# Designing a minibinder against peroxiredoxin OsmC

The target is bacterial peroxiredoxin OsmC: MEKSGSAVWSGGLQDGKGNISTGSGVLDNVPYGFNARFEQGPGTNPEELIGAAHAACFTMALSGKLGEAGMRANALMTTAKVTLDKVDGEYAITAIHLNLIASIPGANRAAFEDAAMQAKLGCPVSKLLNARITLETRLDN

The starting binder is: DEQREKLLERLEFQLEQLKIEEAKLAALLEKLKNSGGSSEVAIMQAKNKLENAREDIRMIKRIIAELQ

A model of the two together, with the target as the first chain:
């Protein structure tokens, strides 16, 4: 199975303009550029797109792991903070911190923490990344 | 209970597998550091994989302790 994402760019790095799209059309010519990536500017950037993808992948995996353990969440709220940094003068994504807030009435804490850990390990985006990945959880049960 | 025992057994197995992976990653990192041609990005990425394995080990150990 294949899914697609695309980008169009014109001009130089600092003064050019770009747009991104997804094959589904859910994102359709969404602006991105230098200021959105390296400064405070309008539009998206590759790092927050990766963060959204990782948060989404993790959260879906977690819902499945919770179900296998007999738990059903009222809410799962995940943010992924993606760090873009220089390593010897070259930019690299060095870390992603996942922060999960879960509302799961009656959840067993150890079973929840196991489900969250297995979701982190099993998530395809986690497996793709060479970044340091950390997970912090909060459970309202 | 039976569910707790099954979870512990799976976690102990997973912990052993992660310790093996951690040792492999540590050896890889040392090999990259000792090579004259390794880039700093490659070294950083190997360090990240090693630290991820170590974090997973810490997390599994914490869960095992909570179940006991």
């Amino acid at each position: 199975m294949e899914k697609s994402g695309s980008a169009v760019w014109s001009g130089g790095l600092q003064d050019g303009k770009g747009n991104i799209s997804t094959g589904s059309g859910v994102l359709d010519n969404v602006p991105y550029g230098f200021n959105a990536r390296f400064e405070q500017g309008p539009g998206t950037n590759p790092e927050e797109l990766i963060g959204a993808a990782h948060a989404a992948c993790f959260t879906m995996a977690l819902s499945g792991k919770l179900g296998e353990a007999g738990m059903r969440a009222n809410a799962l709220m995940t943010t992924a903070k993606v760090t873009l940094d220089k390593v010897d003068g070259e930019y690299a994504i060095t870390a992603i911190h996942l922060n999960l807030i879960a509302s799961i009435p009656g959840a067993n804490r150890a079973a929840f923490e196991d489900a969250a850990m297995q979701a982190k390990l099993g998530c395809p985006v986690s497996k793709l990344l060479n970044a340091r990945i950390t997970l912090e959880t909060r459970l309202d049960n | 209970d039976e569910q707790r025992e099954k979870l512990l057994e799976r976690l102990e197995f997973q912990l052993e597998q992660l310790k093996i992976e951690e040792a492999k990653l540590a050896a890889l990192l040392e090999k990259l550091k000792n090579s004259g041609g390794s880039s700093e990005v490659a070294i950083m990425q190997a360090k990240n994989k090693l630290e991820n394995a170590r974090e997973d080990i810490r997390m599994i150990k914490r869960i095992i302790a909570e179940l006991q």

None of these binders has been made or tested, so every structure and binding effect here is computed rather than measured.

## Candidate 1: N48Q, D56A and I63E

Is it true that N48Q, D56A and I63E would leave binding unaffected in the starting binder, our template?

Prediction: No, binding would drop sharply.

All three sit on binder helix 2. N48 hydrogen-bonds to the backbone of target T94 and N130, D56 forms a salt bridge with target K120, and I63 rests against target E113, D114 and M117. The candidate has no reliable pose, but a longer amide, a lost bridge and an acid placed among acids could each hurt. The template stays.

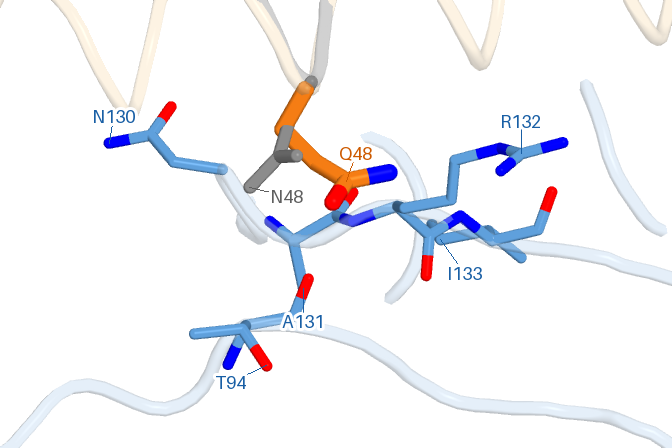
N48Q, laid onto the template's pose, with the old side chain gray, the new one orange, and target T94 and N130 to I133 blue. Each close-up shows one of several predicted models, with close polar atoms joined by dashes; a bond that most other predictions lack is treated as absent in the text.

## Candidate 2: N48D and E51L

N48D with E51L: keep or toss, binding-wise?

Prediction: Toss; binding worsens greatly.

Aspartate keeps the size of binder N48 but cannot donate side-chain hydrogen bonds to the target backbone. Binder E51, a turn away, only grazes target R132, though leucine removes a complementary charge. Without a dependable pose, either explanation is an inference.

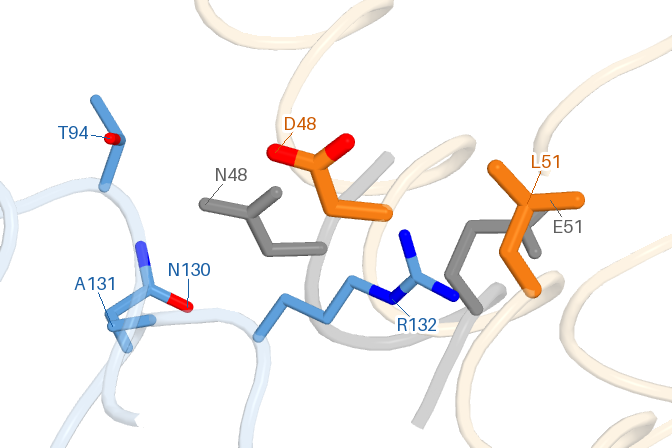
N48D and E51L with target T94, N130, A131 and R132.

## Candidate 3: M44I and D56E

What is your best estimate: do M44I and D56E strengthen, weaken or preserve binding?

Prediction: They weaken it, by this estimate.

On binder helix 2, M44 lies against target V87 and T94. Branched isoleucine may fit there less well, or the longer glutamate may misalign the bridge to target K120. The candidate's placement is too uncertain to tell, and neither mutation is kept.

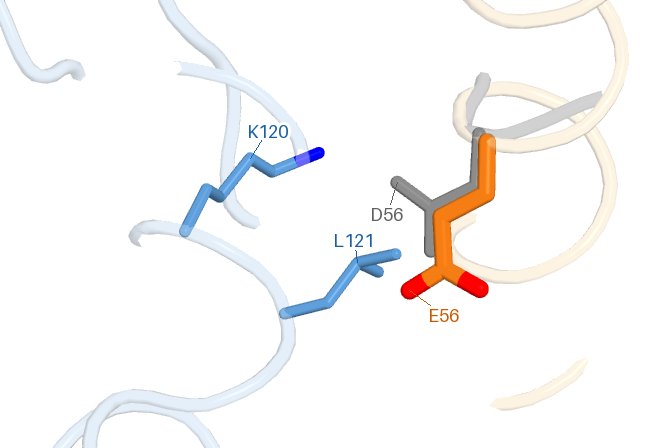
D56E beside target K120 and L121.

## Candidate 4: E55D

Is binding gained or reduced with E55D?

Prediction: Gained.

E55, on binder helix 2, hardly reaches target K120, whereas D55 forms a salt bridge with target R132. The charge is the same, so the shorter side chain probably holds it in a more useful place. E55D enters the template.

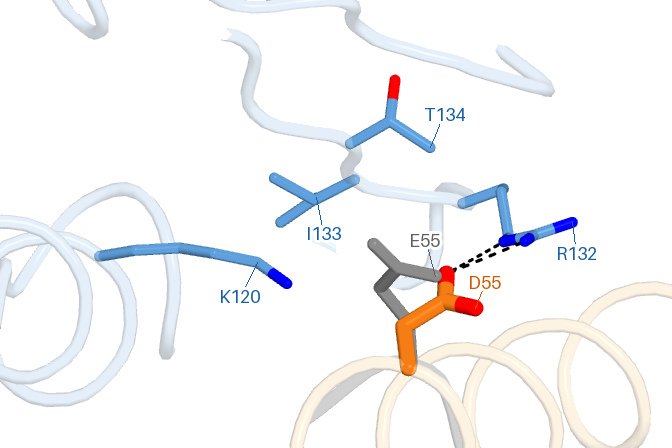
E55D with target K120, R132, I133 and T134.

## Candidate 5: M44V and E66Y

If the template acquired M44V and E66Y, which direction would binding move?

Prediction: Far downward, most likely.

Valine shortens the binder side chain that meets target V87 and T94. Near the end of helix 2, tyrosine puts a large ring where binder E66 touches target A110. No convincing pose emerges to separate these effects, and the template stands.

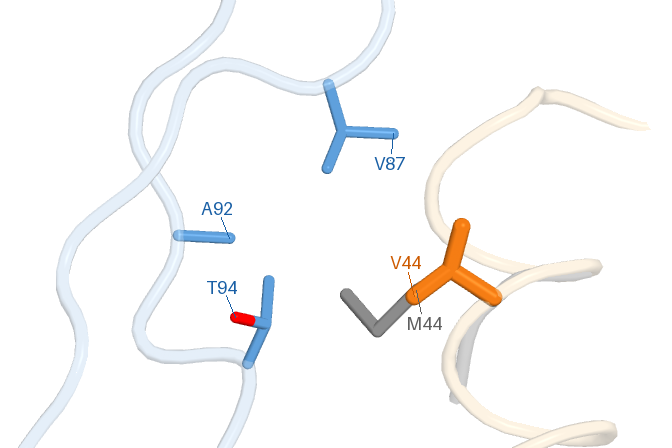
M44V with target V87, A92 and T94.

## Candidate 6: N52L, D56E and E66D

True or false: N52L, D56E and E66D would boost affinity for the target.

Prediction: False; affinity goes down steeply.

N52, midway along binder helix 2, hydrogen-bonds to the backbone of target A131 and I133, which a leucine side chain cannot do. That is a plausible cost, but the binder acids facing target K120 and A110 also change length, and the pose is unresolved. All three are discarded.

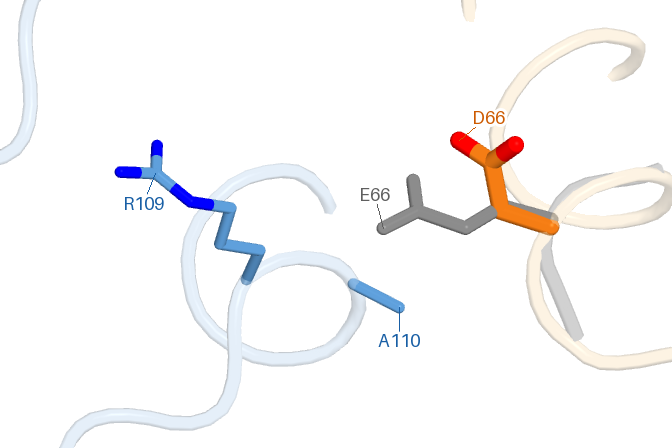
E66D, laid onto the template's pose, with target R109 and A110.

## Candidate 7: E66Y

Is it true that E66Y alone would leave binding unaffected?

Prediction: No, binding would drop.

Binder Y66 touches target A110 just as E66 does, so the contacts do not explain the loss. The drop is smaller than in candidate 5, suggesting that M44V adds a cost in that pairing. The template keeps E66.

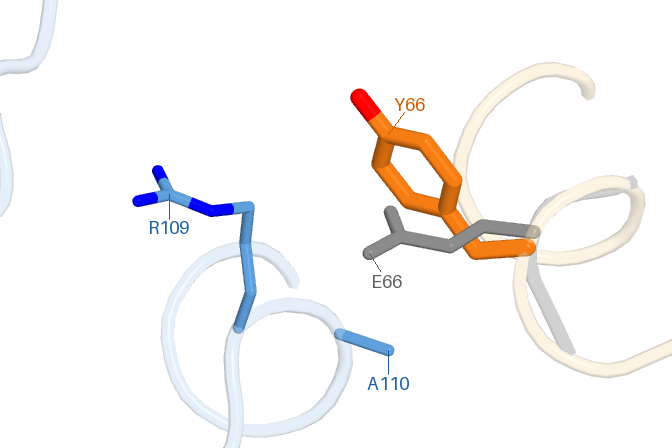
E66Y beside target R109 and A110.

## Candidate 8: Q45F

Q45F: keep or toss, as far as binding goes?

Prediction: Either. Binding is essentially unaffected.

Glutamine and phenylalanine at this helix 2 position both lie against target N130. The ring finds no additional partner, and a polar neighbor probably offers it little reward. Q45 stays.

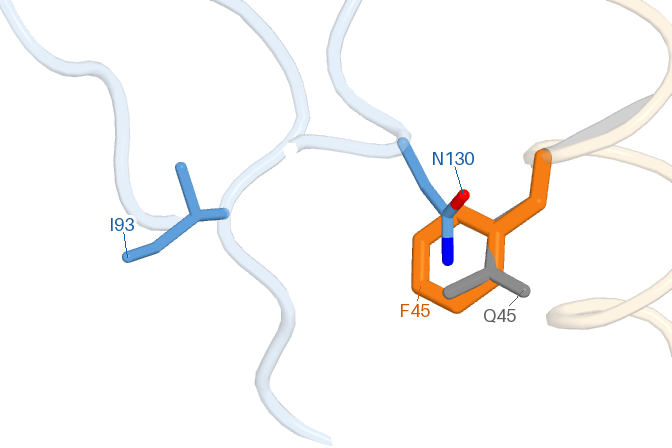
Q45F with target I93 and N130.

## Candidate 9: L7V, D56Y and L67M

Would you estimate that L7V, D56Y and L67M strengthen, weaken or preserve binding?

Prediction: They weaken it, on this estimate.

L7 on binder helix 1 meets target D114, and L67 on helix 2 meets target A110. Both positions stay hydrophobic, while D56Y gives up the charge that pairs with target K120. That makes it the natural suspect, though no trustworthy pose confirms this. None is adopted.

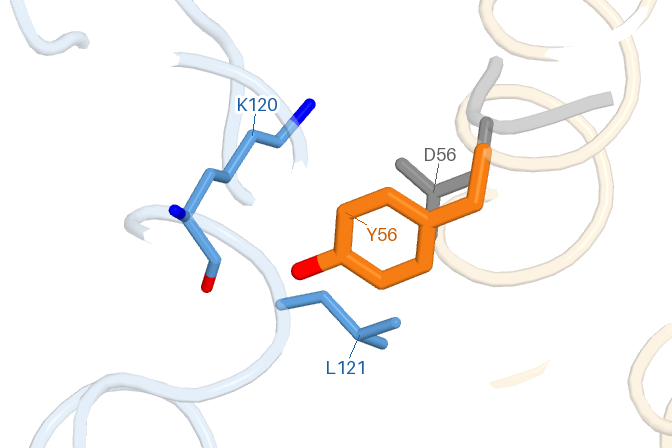
D56Y beside target K120 and L121.

## Candidate 10: L11K and D56I

Is binding gained or reduced with L11K and D56I?

Prediction: Reduced, and by a lot.

L11, on binder helix 1, only skims target D114, M117 and Q118. Lysine might in principle pair with that aspartate, but isoleucine at binder position 56 cannot bridge to target K120. The lost bridge may dominate, although the bound arrangement is uncertain. The template is unchanged.

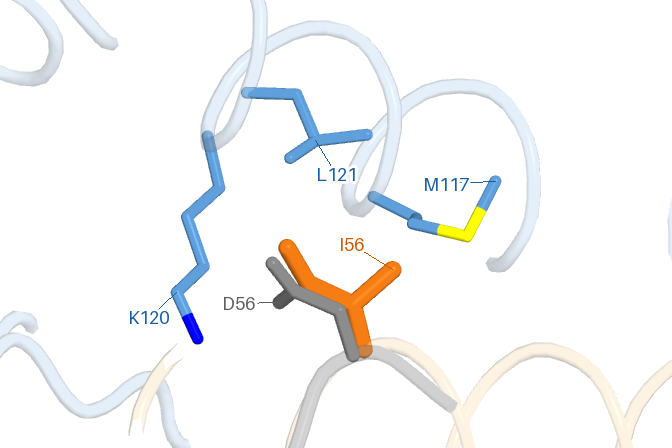
D56I with target M117, K120 and L121.

## Candidate 11: E66H

Suppose the template acquires E66H: which way would binding move?

Prediction: Downward, most likely.

Histidine loses the contact with target A110 and finds no steady replacement. Binder R62 gains a salt bridge with target E113, apparently without compensating. Since tyrosine also lowers predicted binding while keeping that contact, glutamate's charge or helix preference may be what matters. E66 remains.

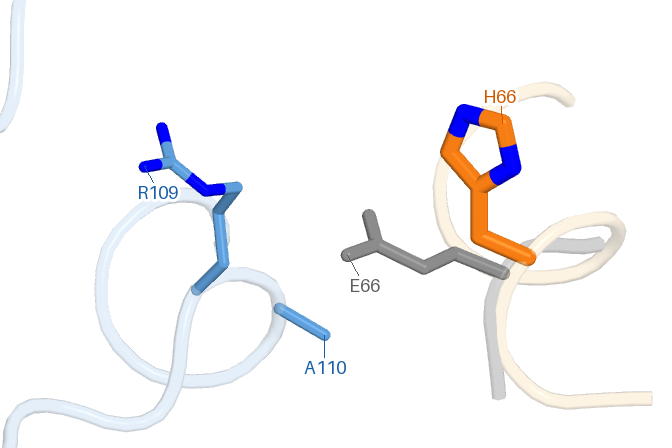
E66H with target R109 and A110.

## Candidate 12: L11W and M59K

True or false: L11W and M59K would raise the binder's affinity.

Prediction: False; affinity goes down.

M59, on binder helix 2, sits against target M117, a hydrophobic partner poorly suited to lysine's charge. Tryptophan at binder position 11 could also crowd the same target helix. With no settled pose, both ideas are conjecture, and the pair is dropped.

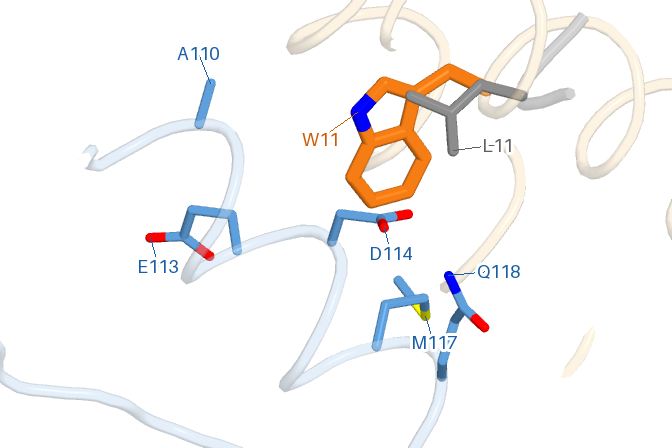
L11W with target A110, E113, D114, M117 and Q118.

## Candidate 13: Q14I, M59F and E66Q

Is it true that Q14I, M59F and E66Q would make no difference to binding?

Prediction: No, binding would fall.

Binder F59 reaches target E113 and L135 as well as M117, and binder Q66 hydrogen-bonds to target E113. However, Q14I on helix 1 removes a hydrogen bond to target Q118, and binder I63 loses contact with target D114 and M117. The losses seem to outweigh the gains, so the template holds.

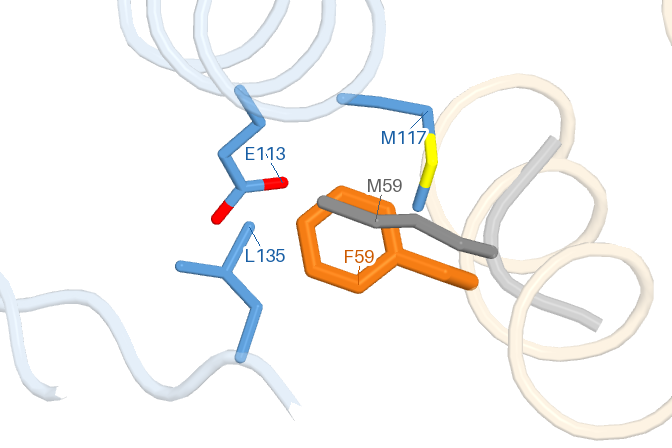
M59F with target E113, M117 and L135.

## Candidate 14: E51K and D55E

E51K with D55E: keep or toss?

Prediction: Toss; binding worsens.

In this template, binder E51 leans on target R132 and binder D55 forms a salt bridge with it. K51 hardly meets the arginine, and E55 has no stable partner. Undoing candidate 4 probably costs something, and lysine may add repulsion.

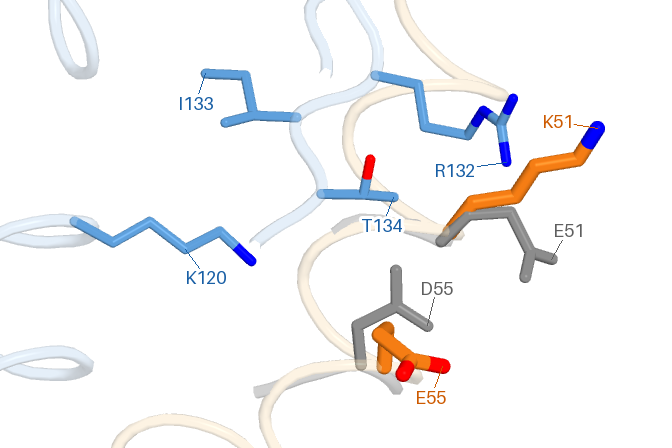
D55E and E51K with target K120, R132, I133 and T134.

## Candidate 15: Q45N, D55E and D56E

By your best estimate, do Q45N, D55E and D56E strengthen, weaken or preserve binding?

Prediction: They weaken it.

The binder amide beside target N130 shortens, while the acids bridging to target R132 and K120 both lengthen. The pose is in doubt, but with every charge preserved, the result suggests that reach matters too. Nothing carries forward.

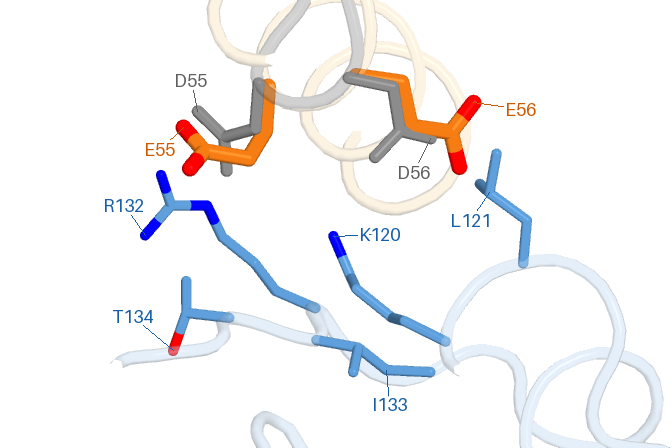
D56E and D55E with target K120, L121 and R132 to T134.

## Candidate 16: E40Q and N52E

Is binding gained or reduced with E40Q and N52E?

Prediction: Gained, by a wide margin.

Binder N52 hydrogen-bonds to the backbone of target A131 and I133. E52 retains a bond to the latter and adds a salt bridge with target K120. Early in helix 2, binder Q40 touches target D88 as E40 does, but without setting acid against acid.

Elsewhere, binder L7 gains contact with target A110 and A111, and binder L11 with target D114, while binder N48 loses its bond to target N130. Better charge matching at either mutated site could explain the gain. Both mutations join the template.

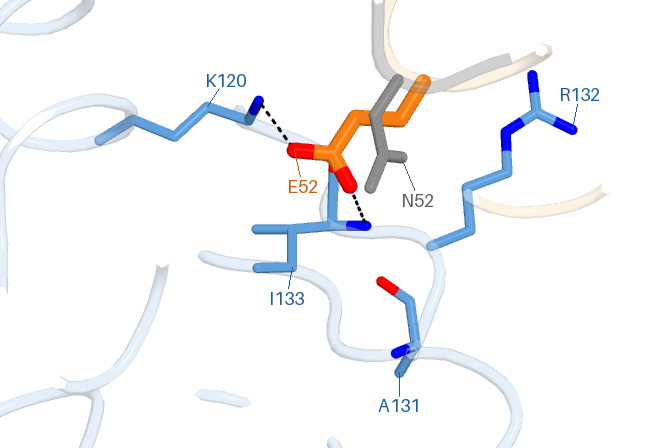
N52E with target K120, A131, R132 and I133.

## Candidate 17: M44V and E52N

If the template took on M44V and E52N, where would binding go?

Prediction: Steeply downward, most likely.

Binder N52 recovers its earlier backbone bonds but gives up the bridge to target K120, and binder L7 leaves target A110 and A111. Binder V44 keeps target V87 but loses target T94. Much of the previous rearrangement reverses despite Q40, which points toward E52 as important, though M44V may share the blame. Neither is kept.

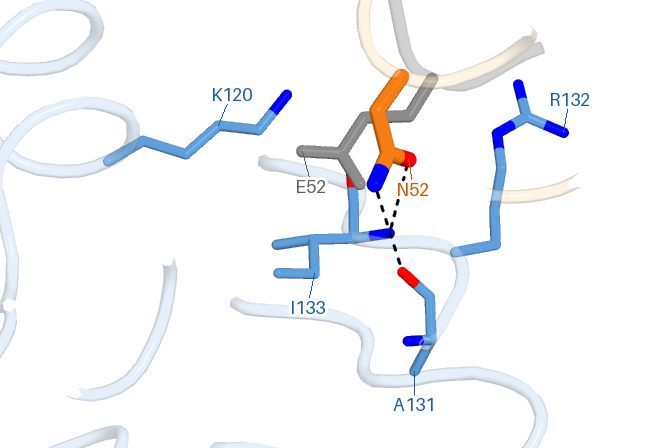
E52N with target K120, A131, R132 and I133.

## Candidate 18: K49G and I63N

True or false: K49G and I63N would boost affinity.

Prediction: False; affinity goes down greatly.

K49, on binder helix 2, hydrogen-bonds to the backbone of target L129 and A131. Glycine makes no lasting contact and may also loosen the helix. Binder I63 rests on target A110 and E113, whereas asparagine merely brushes the latter. Either loss could matter, and the template retains both residues.

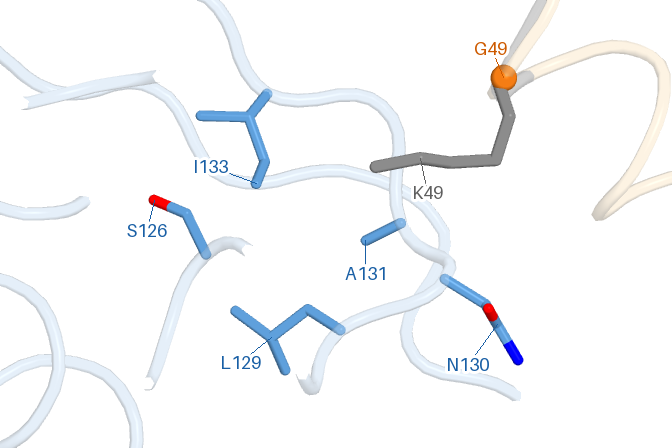
K49G with target S126, L129, N130, A131 and I133.

## Candidate 19: Q40A, M44V and I60A

Is it true that Q40A, M44V and I60A would leave binding unaffected?

Prediction: No, binding would rise.

Three helix 2 side chains shrink, yet binder A40, V44 and A60 still touch target D88, V87 and M117, respectively. Binder position 44 loses target T94, and binder D56 loses target M117. In return, binder Q45 gains a hydrogen bond to target N130, and binder M59 reaches target E113.

Smaller side chains may let the helix settle differently. M44V also appears in two large predicted losses, so its effect may depend on its companions, and no single mutation earns the credit. All three are carried forward.

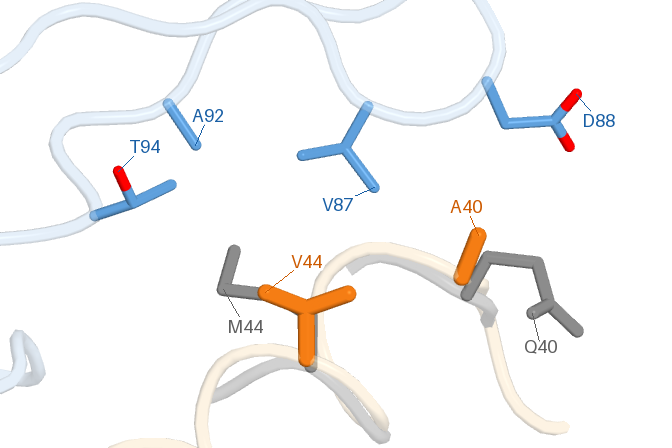
M44V and Q40A with target V87, D88, A92 and T94.

## E40A, M44V, N52E, E55D and I60A together

Candidate 19 is the best design overall, and it is predicted to bind far better than the starting binder.

Its sequence is: DEQREKLLERLEFQLEQLKIEEAKLAALLEKLKNSGGSSAVAIVQAKNKLEEARDDIRMAKRIIAELQ

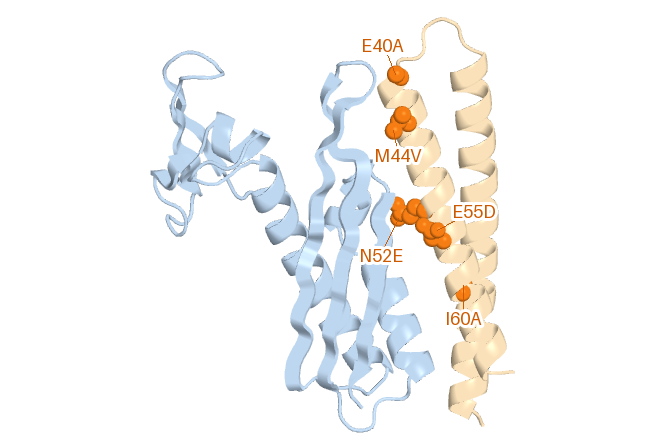
The whole final complex, with the target pale blue, the binder pale orange and side chains that differ from the start as orange spheres.

## What does this target want from a binder?

The predictions favor acids of the right length in the middle of binder helix 2: E52 and D56 for target K120, and D55 for target R132. Only E55D is isolated as a gain. Every candidate that replaces D56 fares worse, though always with other mutations present.

They also favor hydrogen-bond donors facing the target's strands and loop: binder N48 for the backbone of target T94, K49 for that of target L129 and A131, and Q45 for target N130. Position 45 looks more forgiving, since an earlier template tolerates phenylalanine.

Against the target helix running from A110 to L121, the favored design places hydrophobic L7, L11, M59, I63 and L67, with binder R10 and R62 bridging to target D114 and E113. Small side chains at binder positions 40, 44 and 60 are favored as a set.

The predictions argue against tyrosine or histidine at binder position 66. More tentatively, because these changes come in combinations, they discourage replacing N48 or K49, removing the acid at 52 or 56, lengthening the aspartates at 55 and 56, putting lysine beside target R132, and making binder position 59 or 63 polar.